# Side-chain changes in a minibinder against GrpE

A phenylalanine sits among small alanines in the middle of a helical site on the nucleotide exchange factor GrpE, from an unclassified Cenarchaeum. A 78-residue minibinder lies against this site with two helices. Every structure and binding outcome here is computed, and none is measured.

Target sequence: MGDREMVERLFEQLETMQEELHQAKDRREEMYDDMIEAATAFIVANSILDAQDVEIGLMEEQIENIRERIASLLGT

Starting binder: STREEVRQGRITARQMKRTLGVKGRRIEALEAAGSDPAAVQREKATHAIMLDPYARFRKILRFFEAQLREELRRAGLQ

Predicted structure:
């Protein structure tokens, strides 16, 4: 195999390896983004009940205030 | 870097596991107290919804952990 042929083969191999590296980096970035998305989904799911608990607490306070007012009016 | 990504991922996974534990204990307490079945069911539903993203996070974290081990092996730092 002549020197020119070897250089040409090495450049072809280099191009292939560079493309494979680029694709591997893209896949790695996609996997990291997927990991962040999973963490976000976890946080969102956790916060749903916190919002419901706040609303329920406000409703319970309102109901208790009404009951106290009724009791006051009847006991006066 | 892979090392930093693994470090941050492990911290996050521990925080998720703690949160799941807190939710599980809350469900047990509500059941033991004979709480409103609708409230118990809502807690269980949220806990169940959280399990899937936690499992996906751990699966991907294991991929990055494996990648870190391979990088250290190639560098001779096993």
């Amino acid at each position: 195999m002549g020197d020119r042929e070897m250089v040409e083969r090495l450049f072809e191999q280099l191009e292939t390896m560079q493309e494979e590296l680029h694709q591997a980096k893209d896949r790695r970035e996609e996997m990291y983004d997927d990991m962040i998305e999973a963490a976000t989904a976890f946080i969102v799911a956790n916060s749903i009940l916190d919002a419901q608990d706040v609303e329920i607490g406000l409703m319970e306070e309102q109901i208790e205030n009404i009951r106290e007012r009724i009791a006051s009016l009847l006991g006066t | 870097s892979t090392r930093e990504e693994v470090r941050q991922g492990r911290i996050t996974a521990r925080q998720m596991k703690r949160t799941l534990g807190v939710k599980g204990r809350r469900i047990e307490a509500l059941e033991a107290a004979g709480s409103d079945p609708a409230a118990v069911q809502r807690e269980k539903a949220t806990h169940a919804i959280m399990l899937d993203p936690y499992a996906r996070f751990r699966k991907i974290l294991r991929f990055f952990e494996a990648q870190l081990r391979e990088e250290l092996r190639r560098a001779g730092l096993q």

That phenylalanine is the target's F42. Each variant changes the running best, which at first is the starting binder.

## P to I at position 53

Does binding get worse or better with P to I at position 53? Most likely neither, by the prediction. Both side chains rest on target A38, A41 and F42 from the binder's second helix. Isoleucine usually suits a helix better than proline, but it finds no new partner, and binder Y54 loses touch with F42. Proline stays.

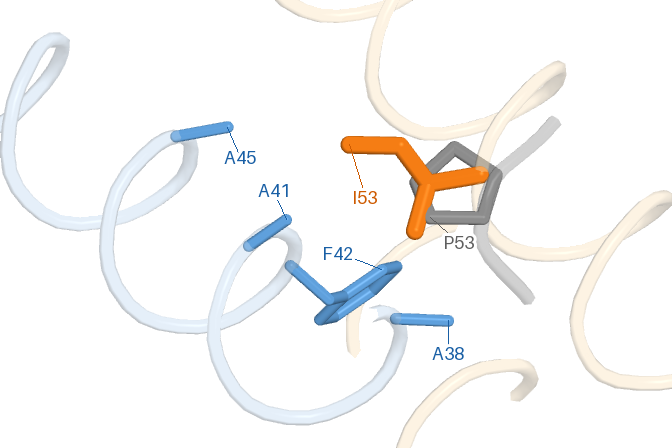
P to I at position 53, with the old side chain gray, the new one orange, and target A38, A41, F42 and A45 blue. In every panel, a dashed line is a polar contact in that particular model; only those that persist from model to model count as bonds in the text.

## S to Q at position 1

Should S to Q at position 1 be avoided? Not necessarily; it is predicted to be neutral. Either residue only grazes target R28 from the binder's loose end, and serine stays.

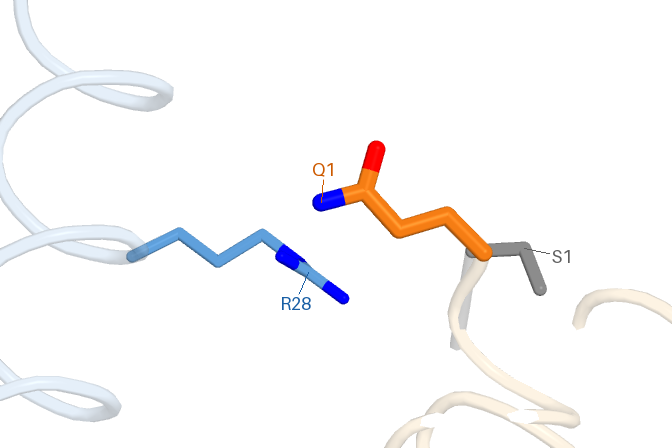
S to Q at position 1, with target R28.

## T to W at position 2

Does the binder bind better with T to W at position 2? No, it is predicted to bind worse. Threonine, in the first helix, hydrogen-bonds to target R28. Tryptophan lies against that arginine instead, and binder F64 loses its contact with it. Bulk seems a poor substitute for the polar bond, so threonine stays.

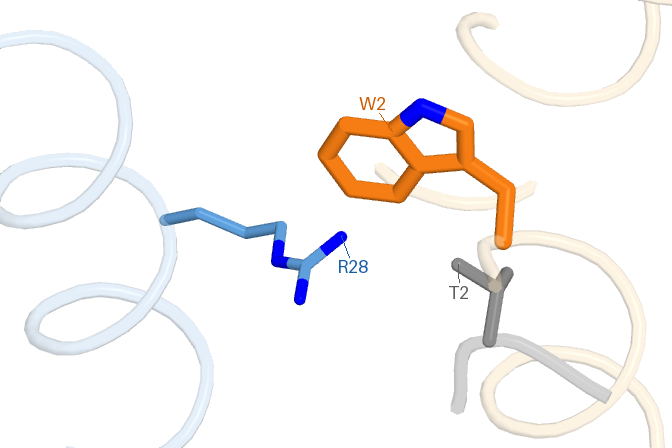
T to W at position 2, with target R28.

## F to K at position 64

Is the binder weaker or stronger with F to K at position 64? Far weaker, in the prediction. This second-helix ring nestles among target R28, M31, Y32 and M35. The lysine variant cannot be placed reliably, so its contacts are unknown, but a charge plausibly fits badly in a greasy patch beside an arginine. Phenylalanine stays.

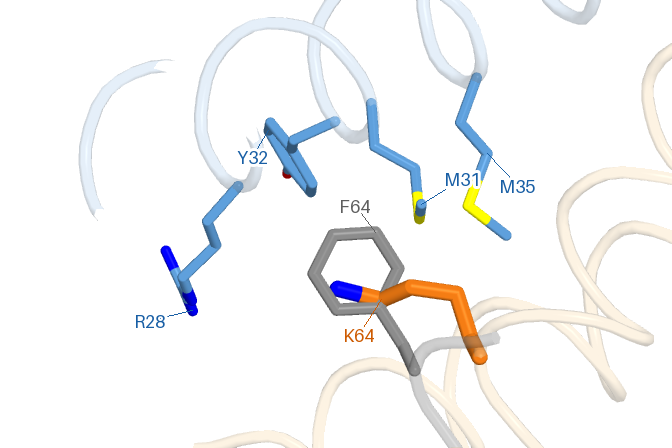
F to K at position 64, with target R28, M31, Y32 and M35.

## F to V at position 63

Does F to V at position 63 impair binding? No, predicted binding is left intact. Valine reaches target M31 from the second helix as phenylalanine does, so this ring appears dispensable. The running best is unchanged.

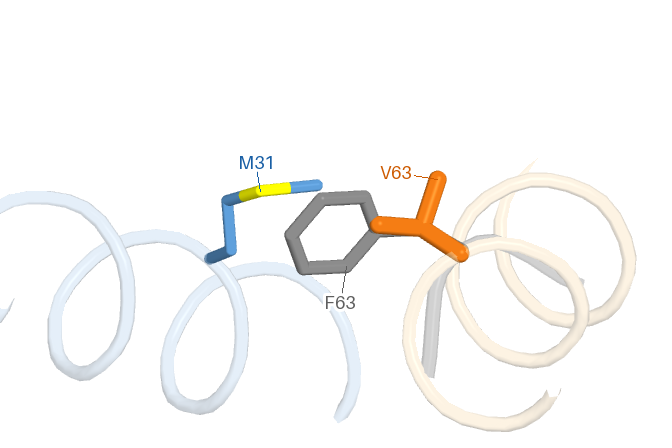
F to V at position 63, with target M31.

## T to I at position 12

How does binding shift, if at all, with T to I at position 12? It hardly shifts in the model. Both residues merely brush target A39 from the first helix, probably too lightly for a greasier side chain to matter. Threonine stays.

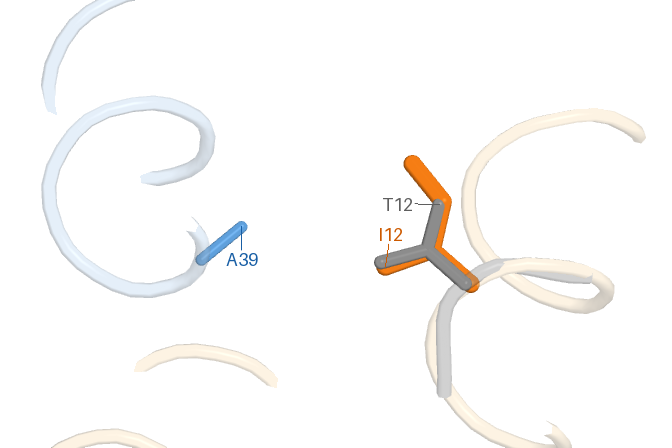
T to I at position 12, with target A39.

## E to L at position 43, M to F at position 50, F to Y at position 64

Is binding worse or better with E to L at position 43, M to F at position 50 and F to Y at position 64? Most likely neither, as computed.

All three lie in the second helix. The glutamate touches target L49 and sits near the like-charged D53, whereas leucine covers L49, Q52, D53 and I56. Phenylalanine keeps methionine's contacts with target F42, A45 and N46 and adds L49. Tyrosine keeps the old ring's partners and hydrogen-bonds to the backbone of target R28 and Y32. Binder K23 also gains target L49 and D50, and binder S35 bonds to target E60.

These added contacts do not explain the level result; gains and costs may cancel. None of the changes is kept.

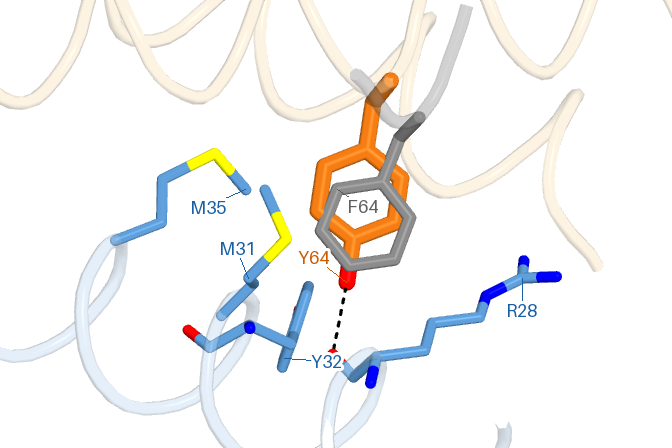
F to Y at position 64, with target R28, M31, Y32 and M35.

## T to A at position 46

Should T to A at position 46 be avoided? No, it boosts predicted binding. Both residues meet target L49 from the second helix. Binder K23 and R42 gain salt bridges to target D50 and E60, respectively, and binder I49 reaches target L49, while binder E43, M50 and P53 each lose some packing. Small, helix-friendly alanine may let the binder settle differently in this setting. The variant becomes the running best.

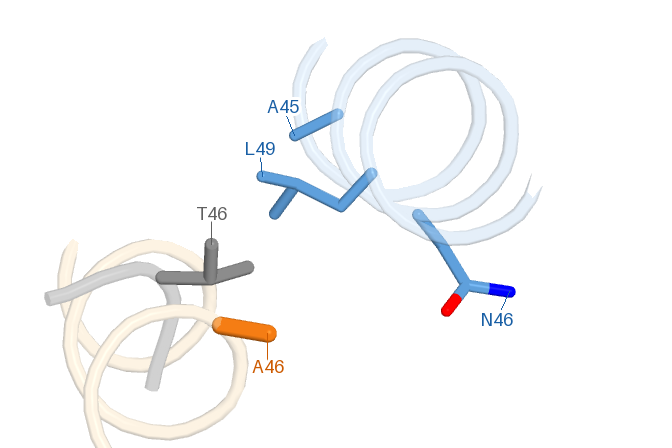
T to A at position 46, with target A45, N46 and L49.

## T to I at position 2, L to V at position 20, M to H at position 50

Is the binder weaker or stronger with T to I at position 2, L to V at position 20 and M to H at position 50? Far weaker, as modelled. Isoleucine cannot make threonine's hydrogen bond and scarcely reaches target R28. Valine, in the first helix, still meets target F42. Histidine also keeps F42 and trades packing on target N46 for a hydrogen bond. Binder K23 loses its own bond to N46, and the salt bridges to target D50 and E60 disappear. This variant alone cannot apportion the blame, and it is set aside.

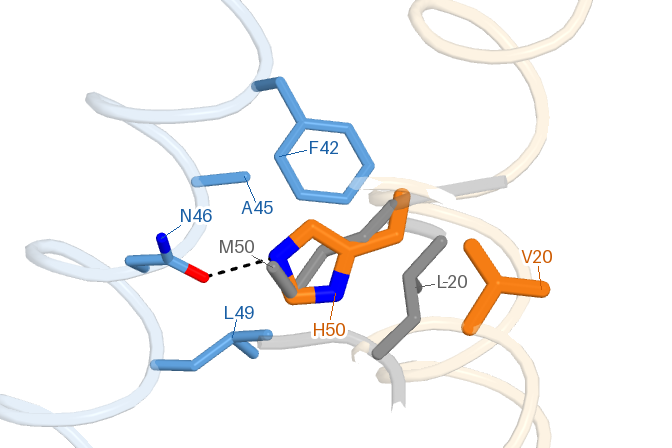
M to H at position 50 and L to V at position 20, with target F42, A45, N46 and L49.

## M to H at position 50

Does M to H at position 50 alone leave the binder weaker or stronger? Weaker, by the prediction. Histidine keeps methionine's partners, target F42 and N46, adding A45 and a hydrogen bond to N46. Yet the bridges to target D50 and E60 vanish again, and binder I49 leaves target L49. A rigid, polar ring may fit less well than flexible methionine, which stays. The milder drop suggests that position 2, position 20 or both add to the previous variant's loss.

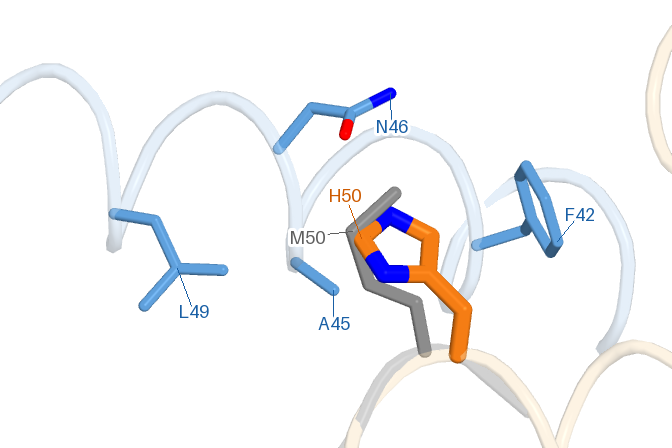
M to H at position 50, with target F42, A45, N46 and L49.

## E to M at position 43

Does E to M at position 43 impair binding? No, it improves predicted binding. Glutamate holds a negative charge near target D53, while methionine spreads over L49, Q52, D53 and I56. Binder K23, R26 and L30 gain packing nearby, although binder R42 loses target I56 and E60, and binder I49 loses target L49. Less repulsion and better packing probably both help. Methionine joins the running best.

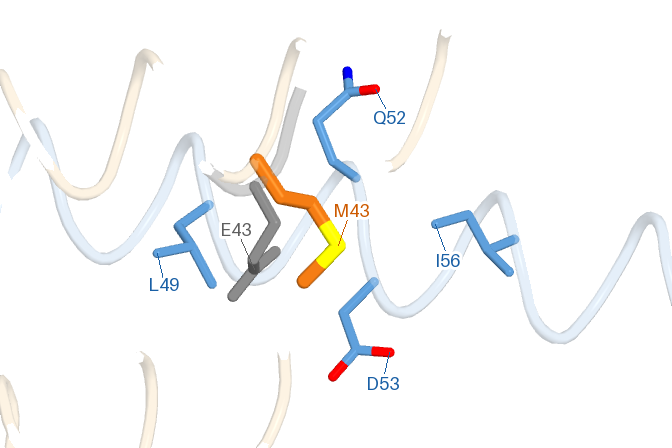
E to M at position 43, with the old binder laid onto the new pose beside target L49, Q52, D53 and I56.

## F to A at position 63

How does binding shift with F to A at position 63? Computed binding holds about steady. Alanine nearly loses the ring's contact with target M31, and binder Q67 drops a hydrogen bond to target R28, so neither interaction seems essential. Phenylalanine stays.

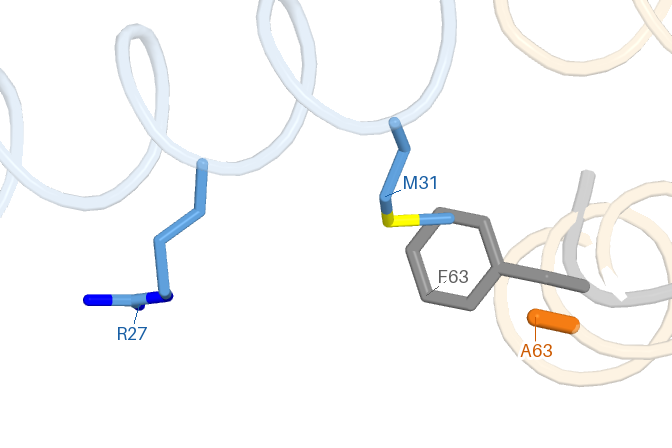
F to A at position 63, with target R27 and M31.

## L to I at position 20

Does binding get worse or better with L to I at position 20? Most likely neither, in the model. These equally sized hydrophobic residues both lean on target F42, and leucine stays.

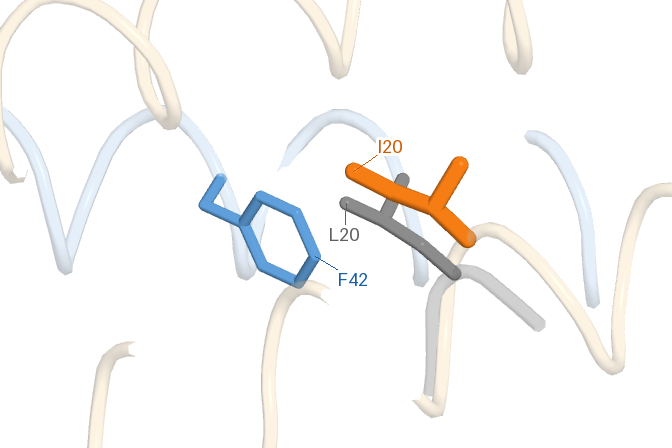
L to I at position 20, with target F42.

## R to L at position 56

Should R to L at position 56 be avoided? Not necessarily; the predicted effect is neutral. Both touch target A38 from the second helix, suggesting that the charge is unnecessary. Binder F64 loses target M35 at no evident cost. Arginine stays.

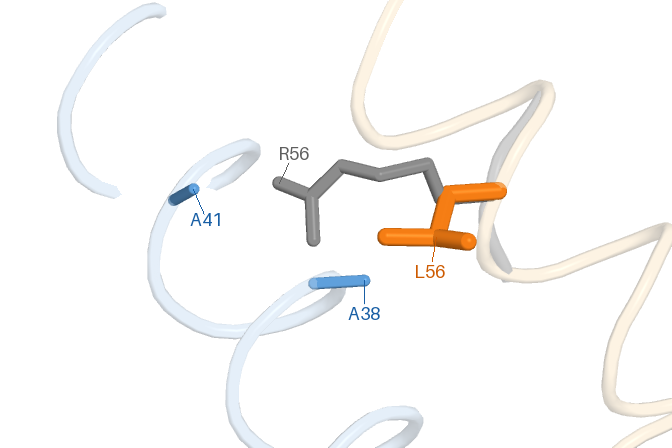
R to L at position 56, with target A38 and A41.

## A to T at position 46, P to L at position 53, F to V at position 63

Does the binder bind better with A to T at position 46, P to L at position 53 and F to V at position 63? Yes, it is predicted to. Where alanine meets only target L49, threonine adds A45, I48 and a hydrogen bond to Q52. Leucine keeps target A41 and F42 but gives up A38, and valine keeps M31. Binder M50 gains target L49, while binder M16 and R42 lose their holds on target A39 and Q52, respectively.

Threonine fares worse than alanine in the starting binder, so its value may depend on its neighbours; replacing proline may also steady the helix. No single change can take the credit, and all three are carried forward.

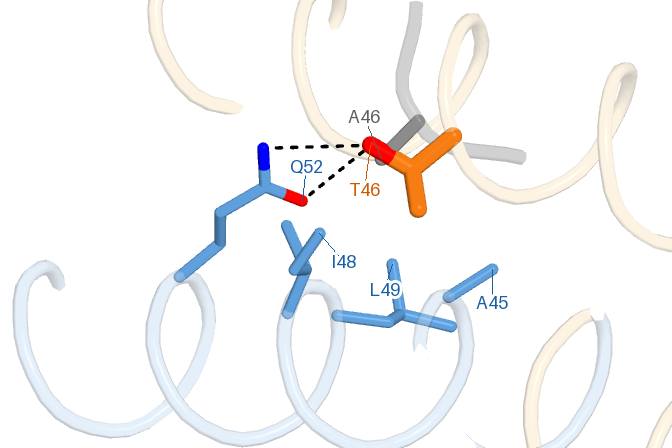
A to T at position 46, with target A45, I48, L49 and Q52.

## I to L at position 60

Is the binder weaker or stronger with I to L at position 60? Neither, as computed. Both cover target M31, D34 and M35 from the second helix, so the branching appears unimportant. Isoleucine stays.

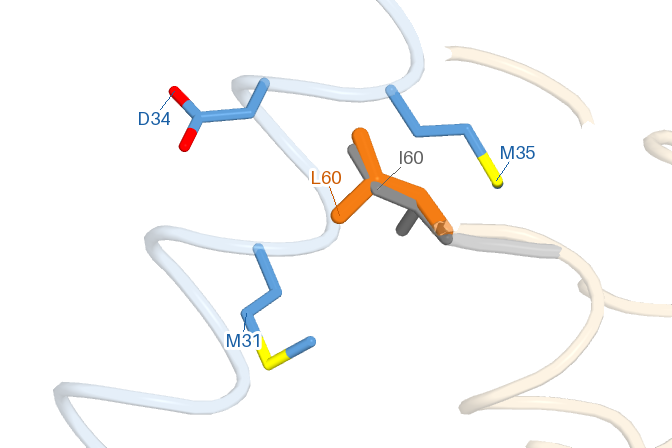
I to L at position 60, with target M31, D34 and M35.

## T to N at position 46

Does T to N at position 46 impair binding? No, modelled binding is left intact. Asparagine keeps target A45 and L49 but loses I48 and the bond to Q52, and binder M50 slips off target L49. A new hydrogen bond to the backbone of target A45 may compensate. Threonine stays.

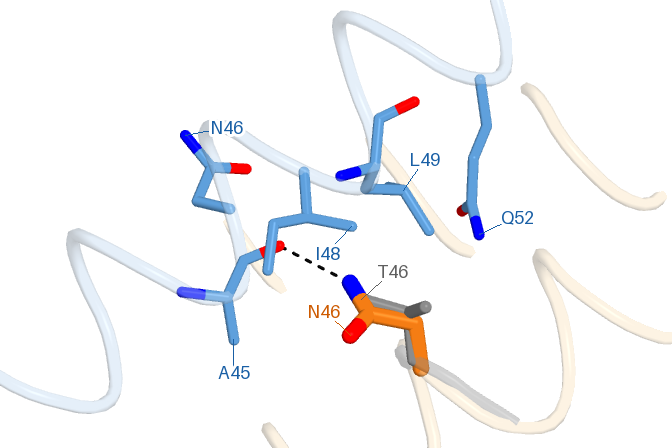
T to N at position 46, with target A45, N46, I48, L49 and Q52.

## L to F at position 53

How does binding shift, if at all, with L to F at position 53? No real shift is predicted. Both residues sit on target A41 and F42. Binder Y54 gains contact with that F42 and binder K23 bonds to target N46, without evident benefit. Leucine stays.

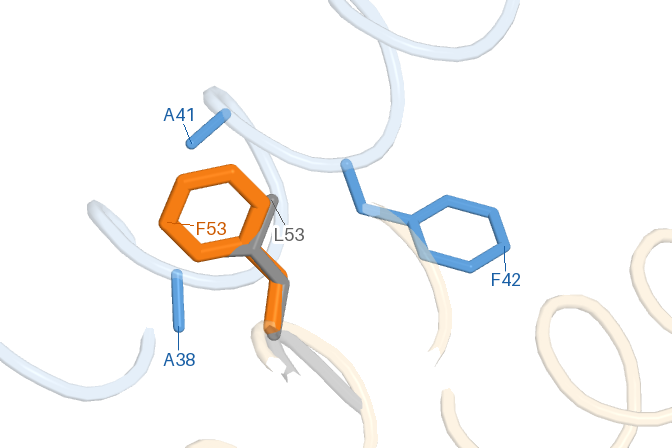
L to F at position 53, with target A38, A41 and F42.

## R to Q at position 42

Is binding worse or better with R to Q at position 42? Most likely neither, by the prediction. In this running best, the second-helix arginine only skims target Q52, as does glutamine, so there seems little to lose. Arginine stays.

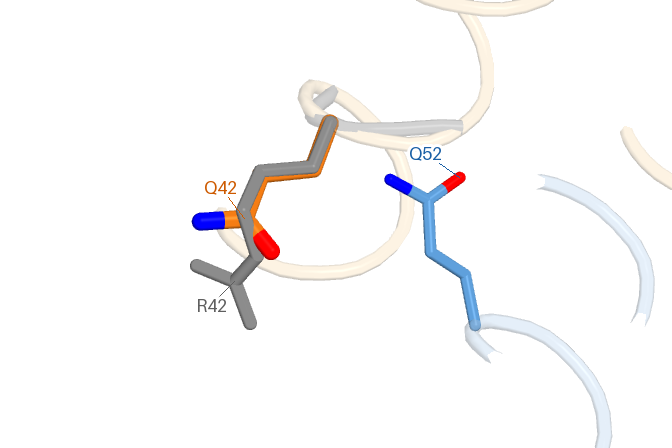
R to Q at position 42, with target Q52.

## The overall best design

Final binder: STREEVRQGRITARQMKRTLGVKGRRIEALEAAGSDPAAVQRMKATHAIMLDLYARFRKILRVFEAQLREELRRAGLQ

It differs from the start by E to M at position 43, P to L at position 53 and F to V at position 63, with position 46 back at threonine. It is predicted to bind far better than the start, and its interface is modelled with confidence.

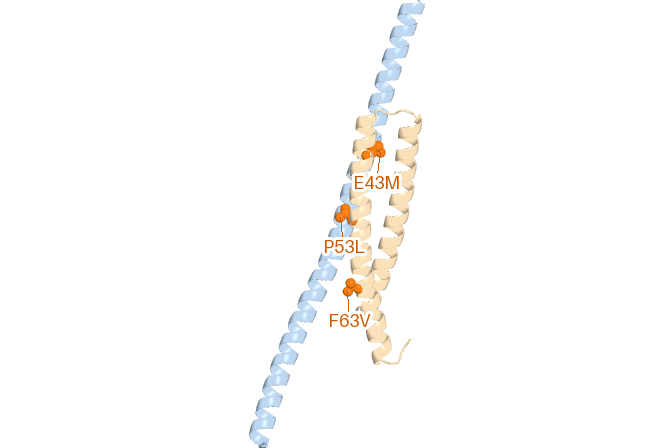
The final complex, with the target pale blue, the binder pale orange and the side chains that differ from the start as orange spheres.

## What this target wants from a binder

At one end of the site, the predictions favor an aromatic ring at binder position 64 against target R28, M31 and Y32, and a small hydrogen-bonding residue at position 2 for R28. In the middle, the favored design surrounds target F42 with binder M16, T19, L20, M50 and L53, while binder F57 and I60 cover target M35. At the other end, the predictions favor uncharged, flexible methionine at position 43 over target L49, Q52, D53 and I56.

Binder position 46 accepts alanine, threonine or asparagine, apparently depending on its surroundings. Positions 20, 53, 60 and 63 tolerate the hydrophobic replacements tried singly, and positions 1, 12, 42 and 56 are indifferent to the one change each receives.

The predictions argue against lysine at position 64, tryptophan at position 2, histidine at position 50 and a negative charge facing target D53. They also caution against judging by contacts alone, since a variant can touch more of the target and have no better predicted binding.